The target is a DUF4123 domain-containing protein from Dickeya, possibly a single domain of it: MSNSSEPDTAFDDFLALSALLTGFSQFELTGTGLTREYFTWLQHAAATPFKQLLHDFSAQPDDDALRLNWLEATVLTSLTLGPVARSLLRLWYTGQWVPITSVPDAAYFLSDAAWREALIWQAIHAHPQAIRQQEFGAWAEPPIAEWRTRG

The starting binder is a 65-residue minibinder: NKEDEERDKRLDRMFKRLNKEDLKDILKSLAKRYKDDEDFLSEDDLELLIEILEKMKKYLKKLKQ

Modelled complex:
């Protein structure tokens, strides 16, 4: 397990960091189908600050309250890490990417899938889009199990 | 109930962690995306989006000095 390559650990840290940042479980985030796409995107678009953010996250104690305090007090207030965290948060919630540049640049939707699976839909309503999109004409009994896109 | 409380916590977390300019930009861009993708959004999705936009607008009014 722990002798796995560093890239595998970084993705696990990304997923755990994303859960801390968004307030959604790792299971819910995985259900979007976007975790690998967003991880790869952040490696490209945020490069070194993203690596530093994941490294610093992995260095925090395994304690949700301490991790949350660190996020609020240190990451979100950081001139270098705060923009990464806020751009990642916006990406998860809206599907939009805010470039991390020295000159402000316009946000844009990363993809149609990012928009459709954006967390704002779940944050305002229980499970409306994932279930509804998969159940055209399902009047009897919709499948209960997997509003989080396991199908 | 507990689902409503969790939902409110998630929205509040997003609002607090994004700065005011980000929230204004999100508000504008979501409204524009709705207009551009009108055939993509169901009536239920439209009502949800409007609710999100109204909650964001209300939050932004609280942040005015």
């Amino acid at each position: 397990m722990s002798n796995s390559s560093e890239p595998d650990t970084a993705f696990d840290d990304f997923l755990a960091l994303s859960a801390l940042l968004t307030g959604f479980s790792q299971f819910e985030l995985t259900g979007t189908g976007l975790t690998r796409e967003y991880f790869t995107w952040l490696q490209h678009a945020a490069a070194t600050p993203f690596k530093q953010l994941l490294h610093d996250f992995s260095a925090q104690p395994d304690d949700d309250a301490l991790r949350l305090n660190w996020l609020e007090a240190t990451v979100l207030t950081s001139l270098t890490l705060g923009p990464v965290a806020r751009s990642l948060l916006r990406l998860w919630y809206t599907g939009q990417w805010v470039p991390i540049t020295s000159v402000p640049d316009a946000a844009y939707f990363l993809s149609d899938a990012a928009w459709r699976e954006a967390l704002i839909w779940q944050a305002i309503h229980a499970h409306p889009q994932a279930i509804r999109q998969q159940e055209f004409g399902a009047w009897a009994e919709p499948p209960i199990a997997e509003w989080r896109t396991r199908g | 109930n507990k689902e409503d409380e969790e939902r409110d916590k998630r929205l509040d977390r997003m609002f607090k962690r994004l700065n005011k300019e980000d929230l204004k930009d999100i508000l504008k861009s979501l409204a524009k995306r709705y207009k551009d993708d009108e055939d993509f959004l169901s009536e239920d999705d439209l009502e949800l989006l409007i609710e999100i936009l109204e909650k964001m607008k209300k939050y932004l009014k609280k942040l005015k000095q």

The site is mostly helical. It includes the target's nonpolar L89, Y93, W115, I120 and W121, its charged E28, E72, R86 and R90, and loop residues such as G23, F24, F109 and I124. The binder meets it with three helices. Every structure and binding effect described here is computed, not measured. Each variant is compared with the template, meaning the best design so far.

## Variant 1

Could L48R weaken the predicted interaction with the target?

Result: Unlikely; it should stay similar. In binder helix 3, leucine lies against target W121, I124 and H125. Arginine loses W121 but keeps the other two, perhaps because its long carbon stem partly substitutes for leucine. The template is unchanged.

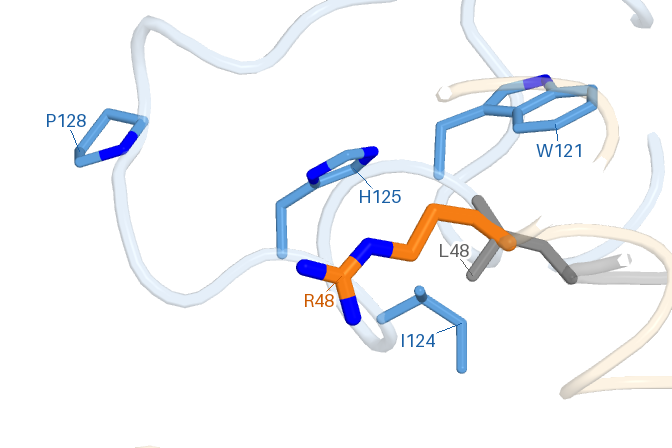
L48R, with the old side chain in gray, the new one in orange, and target W121, I124, H125 and P128 in blue. Here and below, any dashes link polar atoms that lie close in one sampled model; the text follows the consensus of the predictions, so the two can differ.

## Variant 2

What happens to predicted affinity when R7K+L41F is introduced?

Result: It holds steady. Lysine preserves the positive charge in binder helix 1 and still touches target A123, exchanging I124 for A126. Binder loop position 41 makes no lasting contact as either leucine or phenylalanine. Neither replacement is kept.

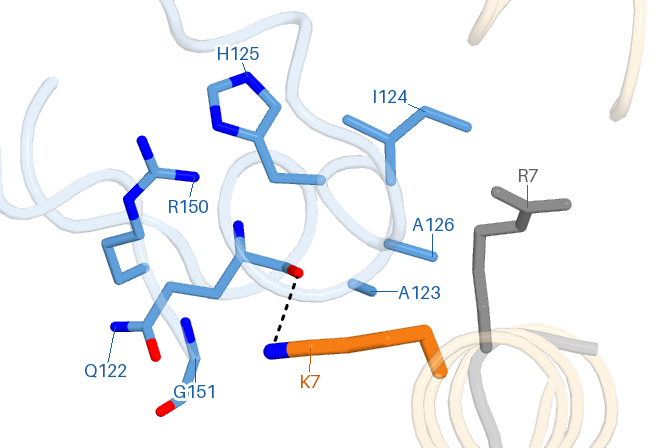
R7K beside target A123, I124, H125 and A126.

## Variant 3

Is L11F+L18W bad news for modelled binding?

Result: Yes, it is. In the binder's first loop, tryptophan retains target R86 and L89, adds R90 and Y93, and hydrogen-bonds to the R86 backbone. F11 in helix 1 adds target I124 to A123. However, the binder repositions, and its R10 leaves target G23 and F24. The added bulk may displace helix 1, and both replacements are dropped.

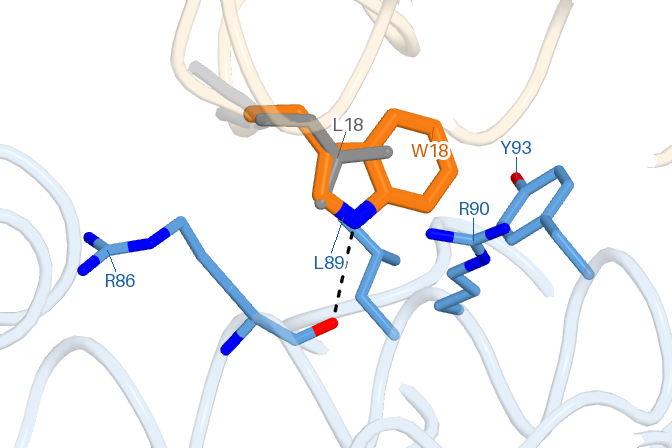
L18W beside target R86, L89, R90 and Y93.

## Variant 4

Briefly: R17F+L18Q+F40R and predicted binding?

Result: The combination impairs it. Binder R17, in helix 1, hydrogen-bonds to the backbone of target L20 and L21 and forms a salt bridge with E72. Phenylalanine touches several target leucines, but its ring can make neither polar link. Q18 puts a polar group beside target L89, while position 40 stays out of contact. Either interface change could be responsible; the template stands.

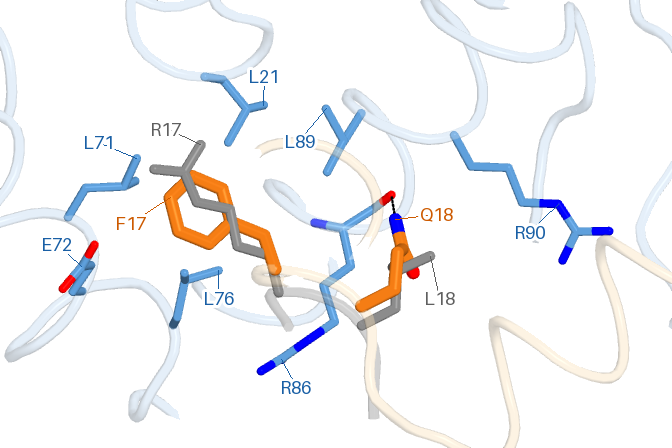
R17F and L18Q beside target L21, E72, L76, R86 and L89.

## Variant 5

Would the M14F+R17Y+D45S variant be expected to bind less well than the template?

Result: No, comparable binding is expected. Y17 gives up arginine's backbone bonds and salt bridge but hydrogen-bonds to target E72. As the binder resettles, its K16 pairs with E72 and its R13 bonds to the target L20 backbone, possibly compensating. F14, in helix 1, keeps target Y93 and trades L89 for T94; position 45 remains peripheral. Nothing is carried forward.

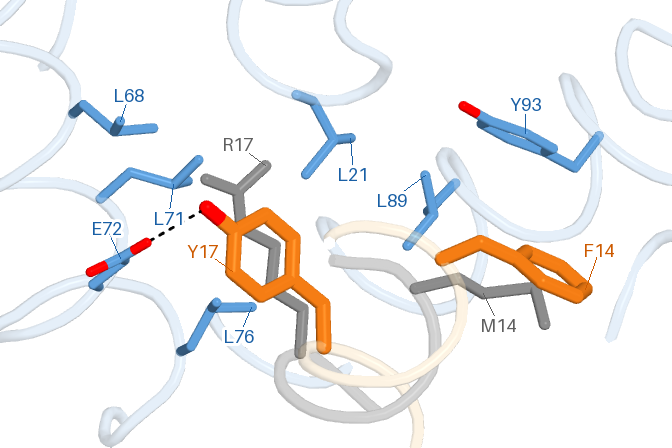
R17Y and M14F beside target L71, E72, L76, L89 and Y93.

## Variant 6

Could R33K weaken the modelled interaction?

Result: Unlikely; it should stay similar. Although the binder moves, lysine in helix 2 rests against target F109 and W115 as arginine does. Both offer a long stem and a positive tip, which suit aromatic rings. The template keeps R33.

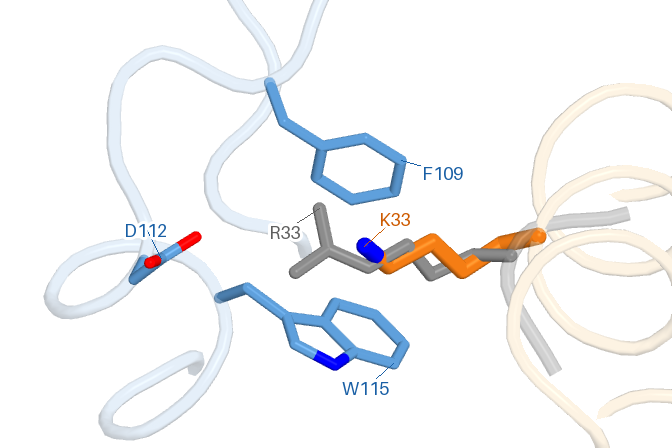
R33K beside target F109, D112 and W115.

## Variant 7

What happens to computed affinity when R10E+R17H is introduced?

Result: It falls. Binder R10, in helix 1, links to target G23, F24, E28 and Y93; glutamate merely grazes F24 and may be repelled by E28. H17 hydrogen-bonds to target L21 and E72 but loses the L20 bond and the salt bridge. The binder changes position, and the two effects cannot be separated. Both replacements are discarded.

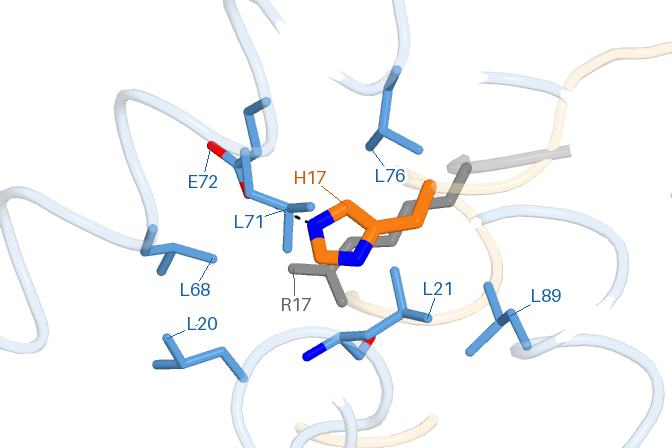
R17H beside target L20, L21, E72 and L76.

## Variant 8

Is D22Y+D25Q+F40D bad news for predicted binding?

Result: Yes, very bad news. No reliable binding arrangement emerges, so the new contacts are unknown. In the template's helix 2, D22 lies near target R86 and R90, D25 forms a salt bridge with R90, and F40 has no stable target partner. Removing both acids from a positive patch may hurt, as may a charge at 40 disturbing the binder's fold. The template stands.

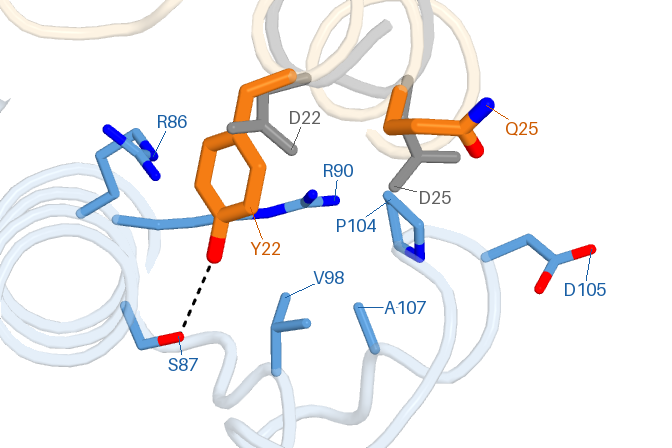
D22Y and D25Q beside target R86, R90, P104 and D105.

## Variant 9

Briefly: L11I+L49P and modelled binding?

Result: The pair greatly impairs it. Binder I11 still touches target A123, but P49 loses leucine's contact with target W121. The binder moves, and its R10 loses the bond to target G23. Proline lacks the backbone NH that a helix needs, so distortion of helix 3 is a plausible cause. Neither is kept.

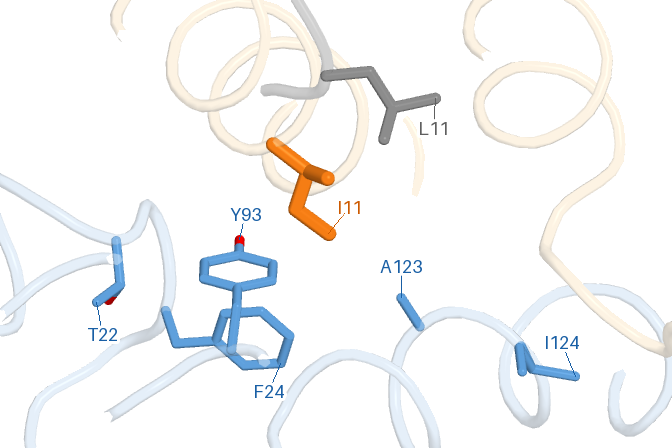
L11I beside target F24, Y93, A123 and I124.

## Variant 10

Would the D25S variant be expected to bind less well than the template?

Result: No; better binding is predicted. Binder helix 2 gives up its salt bridge to target R90, but serine hydrogen-bonds to R90, D105 and the P104 backbone. Binder K28 now pairs with target D105 and binder D22 reaches P104, although R10 loses its bond to target G23. A small, neutral hydroxyl probably fits between opposite charges better than an acid that would repel D105. This variant becomes the template.

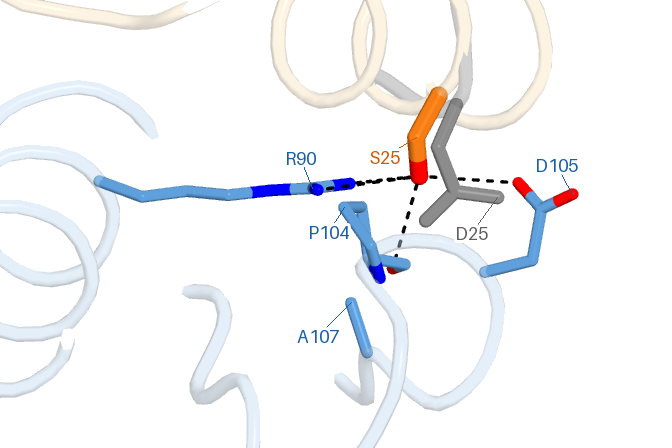
D25S beside target R90, P104, D105 and A107.

## Variant 11

Could R7K+R33D weaken the predicted interaction?

Result: Yes, it likely does. In this template, binder R33 touches target F109 and W115 and forms a salt bridge with D112. The short, negative aspartate retains only F109. K7 keeps target A123 and adds H125. Since R7K appears in the neutral variant 2, the charge reversal near D112 is the likelier culprit. Both are dropped.

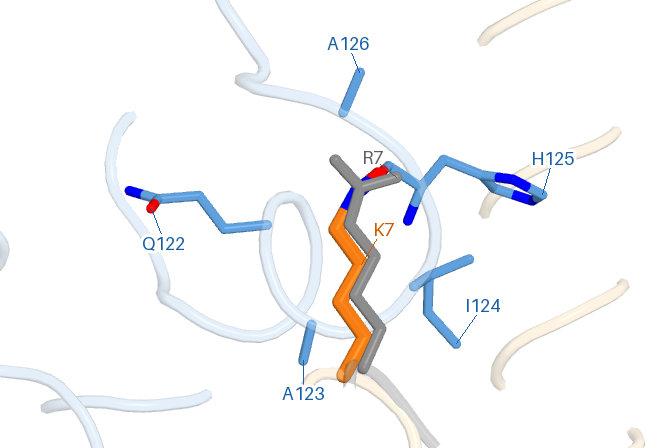
R7K beside target A123, I124, H125 and A126.

## Variant 12

What happens to predicted affinity when E21I+L41R is introduced?

Result: It falls. In binder helix 2, isoleucine rests on target P104, which glutamate only brushes, while loop position 41 still has no lasting partner. The binder reorients, bringing its F40 against target W115. These contacts do not explain the decline. The template is unchanged.

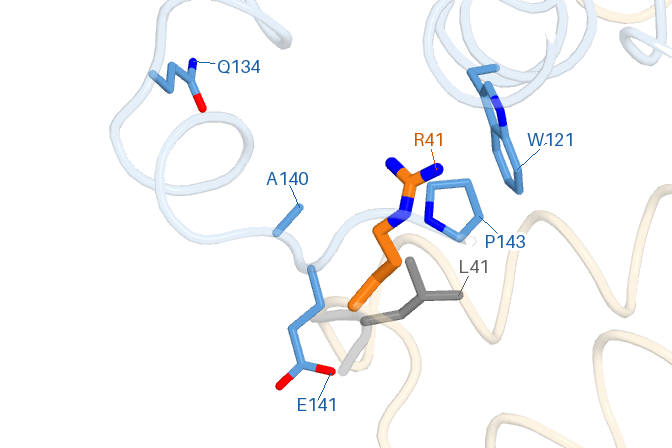
L41R with target W121, Q134, A140, E141 and P143.

## Variant 13

Is M14F+D22E+L41M bad news for computed binding?

Result: No, it's good news. Binder F14 covers target L89 and Y93 as methionine does, but with a rigid ring that may suit this nonpolar patch. E22 preserves the salt bridge to target R86 and the P104 contact, and M41 just reaches target W121. Binder R10 regains its bond to target G23. No single replacement can take the credit, and all three enter the template.

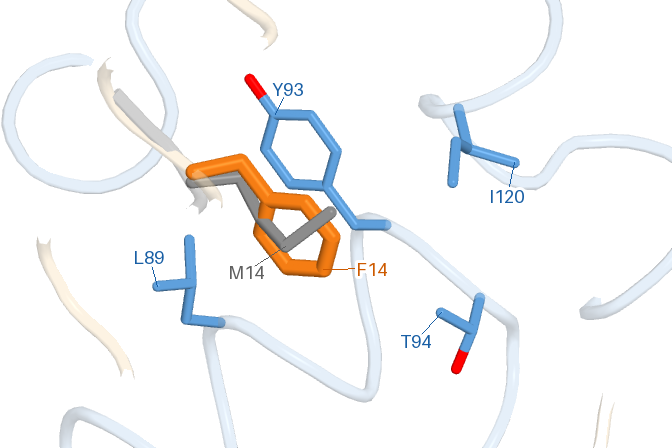
M14F beside target L89, Y93, T94 and I120.

## Variant 14

Briefly: R13W+E21N and predicted binding?

Result: Essentially no effect. In binder helix 1, R13 only skims target G23, whereas tryptophan lies against L21, T22, G23 and L68 and hydrogen-bonds to the backbone there. Meanwhile binder R17 loses its bonds to target L20 and L21, and N21 loosens the contact with target P104. Gains and losses may cancel. Neither replacement is kept.

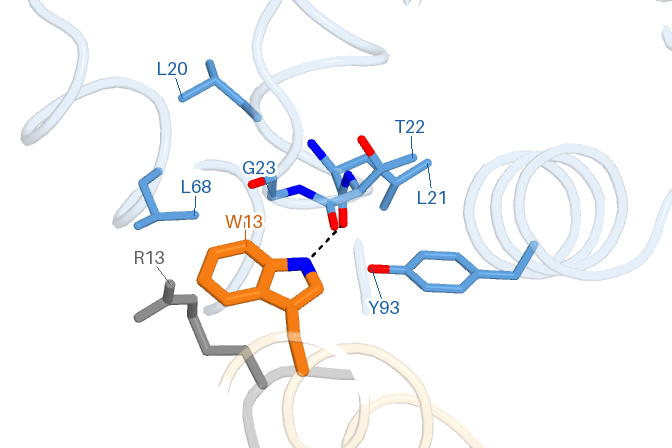
R13W beside target L21, T22, G23 and L68.

## Variant 15

Would the R10K+S25R+E51L variant be expected to bind less well than the template?

Result: Yes, much weaker binding is predicted. Binder R25 forms a salt bridge with target D105 but loses serine's hydrogen bonds, and binder K28 no longer pairs with D105. K10 keeps most of arginine's contacts, though not the hydrogen bond to target G23. L51, in helix 3, keeps target I124 and adds Q129. A large positive residue beside target R90 is a plausible, unisolated cause. The template stands.

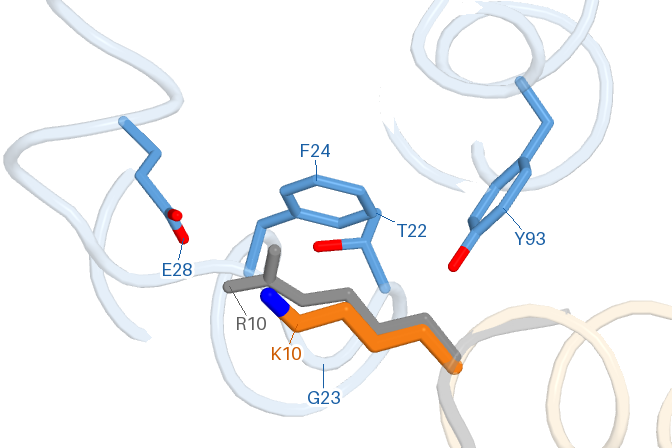
R10K beside target G23, F24, E28 and Y93, with the old binder laid onto the new pose.

## Variant 16

Could R7V+L30Y weaken the modelled interaction?

Result: Yes, it likely weakens it greatly. Binder V7 loses arginine's contacts with target A123, I124 and H125. Y30, in helix 2, extends beyond target W115 to F109, I120 and T94, hydrogen-bonding to the T94 backbone. Yet binder L18 comes away from target R86 and L89, and binder R17 loses its L20 bond. Tyrosine may wedge the surfaces apart, or valine may be too short. Both are discarded.

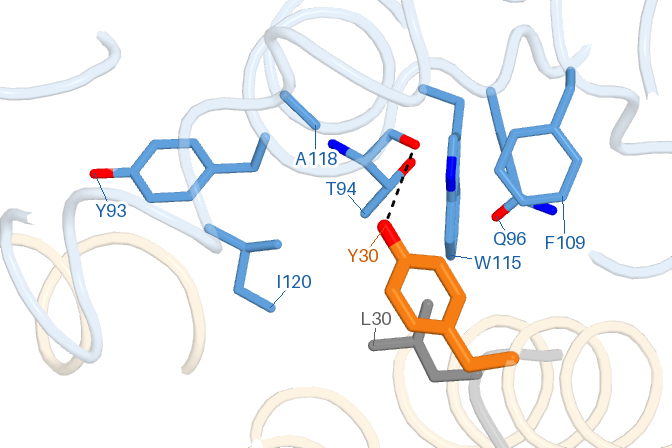
L30Y beside target T94, F109, W115 and I120.

## Variant 17

What happens to computed affinity when L18R is introduced?

Result: It falls sharply. Leucine in the binder's first loop nestles against target R86 and L89. Arginine hydrogen-bonds to the R86 backbone but abandons L89 and brings two positive charges close together; binder R17 also loses its bond to target L20. With tryptophan and glutamine also appearing in poorer variants, this spot seems to prefer a medium-sized nonpolar residue. L18 stays.

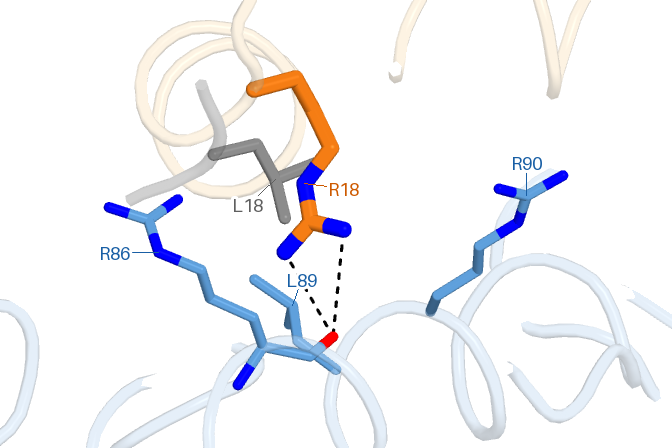
L18R beside target R86, L89 and R90.

## Variant 18

Is R33K+I52F bad news for predicted binding?

Result: No, it's good news. Binder K33 keeps target F109 and W115 but loses the D112 salt bridge. F52, in helix 3, keeps target I120 and I124 while giving up W121, and binder L30 gains target F109. R33K alone is neutral on the earlier template, which hints that the larger ring at 52 helps, perhaps by filling nonpolar space. Both replacements enter the template.

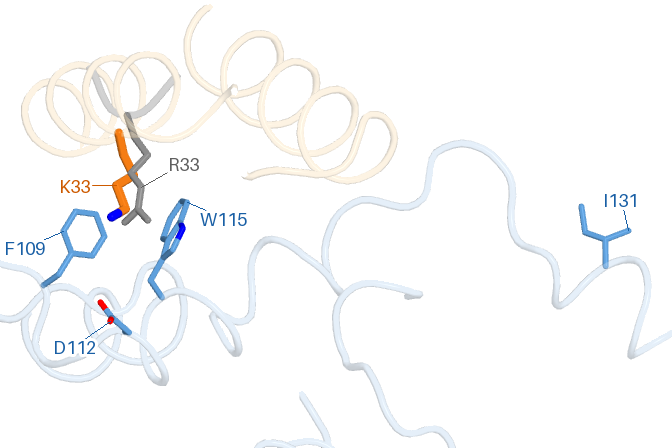
R33K beside target F109, D112, W115 and I131.

## Variant 19

Briefly: S29Q+L30M and modelled binding?

Result: The pair impairs it. In binder helix 2, S29 hydrogen-bonds to target R90 and Q96, whereas the longer glutamine merely touches Q96. M30 keeps target W115 and exchanges F109 for I120. The lost hydrogen bonds are a reasonable suspect, though neither replacement is tested alone. The template is unchanged.

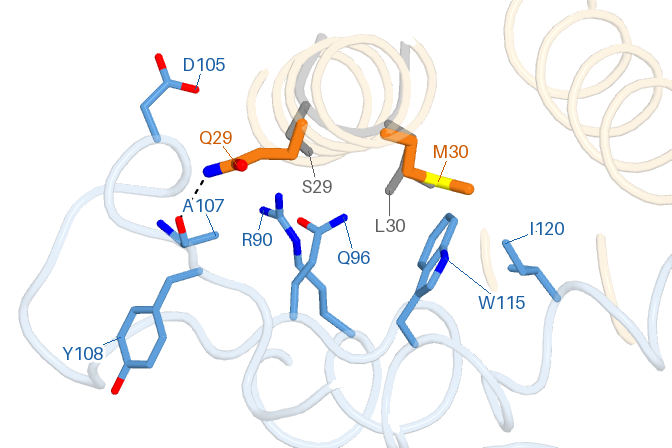
L30M and S29Q beside target R90, Q96, W115 and I120, with the old binder laid onto the new pose.

## The final design

The best design is variant 18, which carries M14F+D22E+D25S+R33K+L41M+I52F. It is predicted to bind far better than the starting binder, with a confidently modelled interface.

Its sequence is: NKEDEERDKRLDRFFKRLNKEELKSILKSLAKKYKDDEDFMSEDDLELLIEFLEKMKKYLKKLKQ

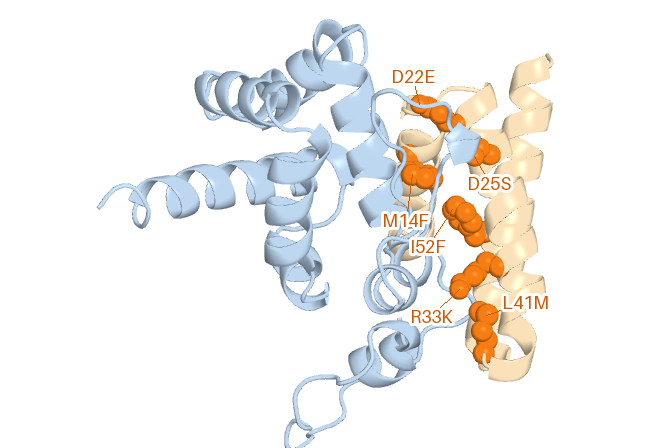
The whole final complex, with the target in pale blue, the binder in pale orange, and side chains that differ from the start as orange spheres.

## What the target wants

Along binder helix 1 and the following loop, the predictions favor long positive side chains beside nonpolar ones. Binder R7 reaches target H125, R10 bonds to the G23 backbone, and R17 engages L20, L21 and E72. Binder F14 covers target L89 and Y93, while L18 fits against R86 and L89.

In binder helix 2, they favor small hydroxyl side chains at 25 and 29, hydrogen-bonding around target R90, Q96 and D105. An acid at 22 pairs with target R86, and K28 pairs with target D105. Leucine at 30 and a long positive residue at 33 suit target F109 and W115. In binder helix 3, the favored L48, L49 and F52 cover the largely nonpolar surface of target W115, I120, W121 and I124, with position 48 also tolerating arginine.

The predictions argue most directly against arginine at binder position 18. Combined replacements also caution against acids at 10 or 33, larger side chains at 25, 29 or 30, valine at 7, and proline within helix 3. Extra contacts at one position do not reliably improve predicted binding, especially when established contacts are lost elsewhere.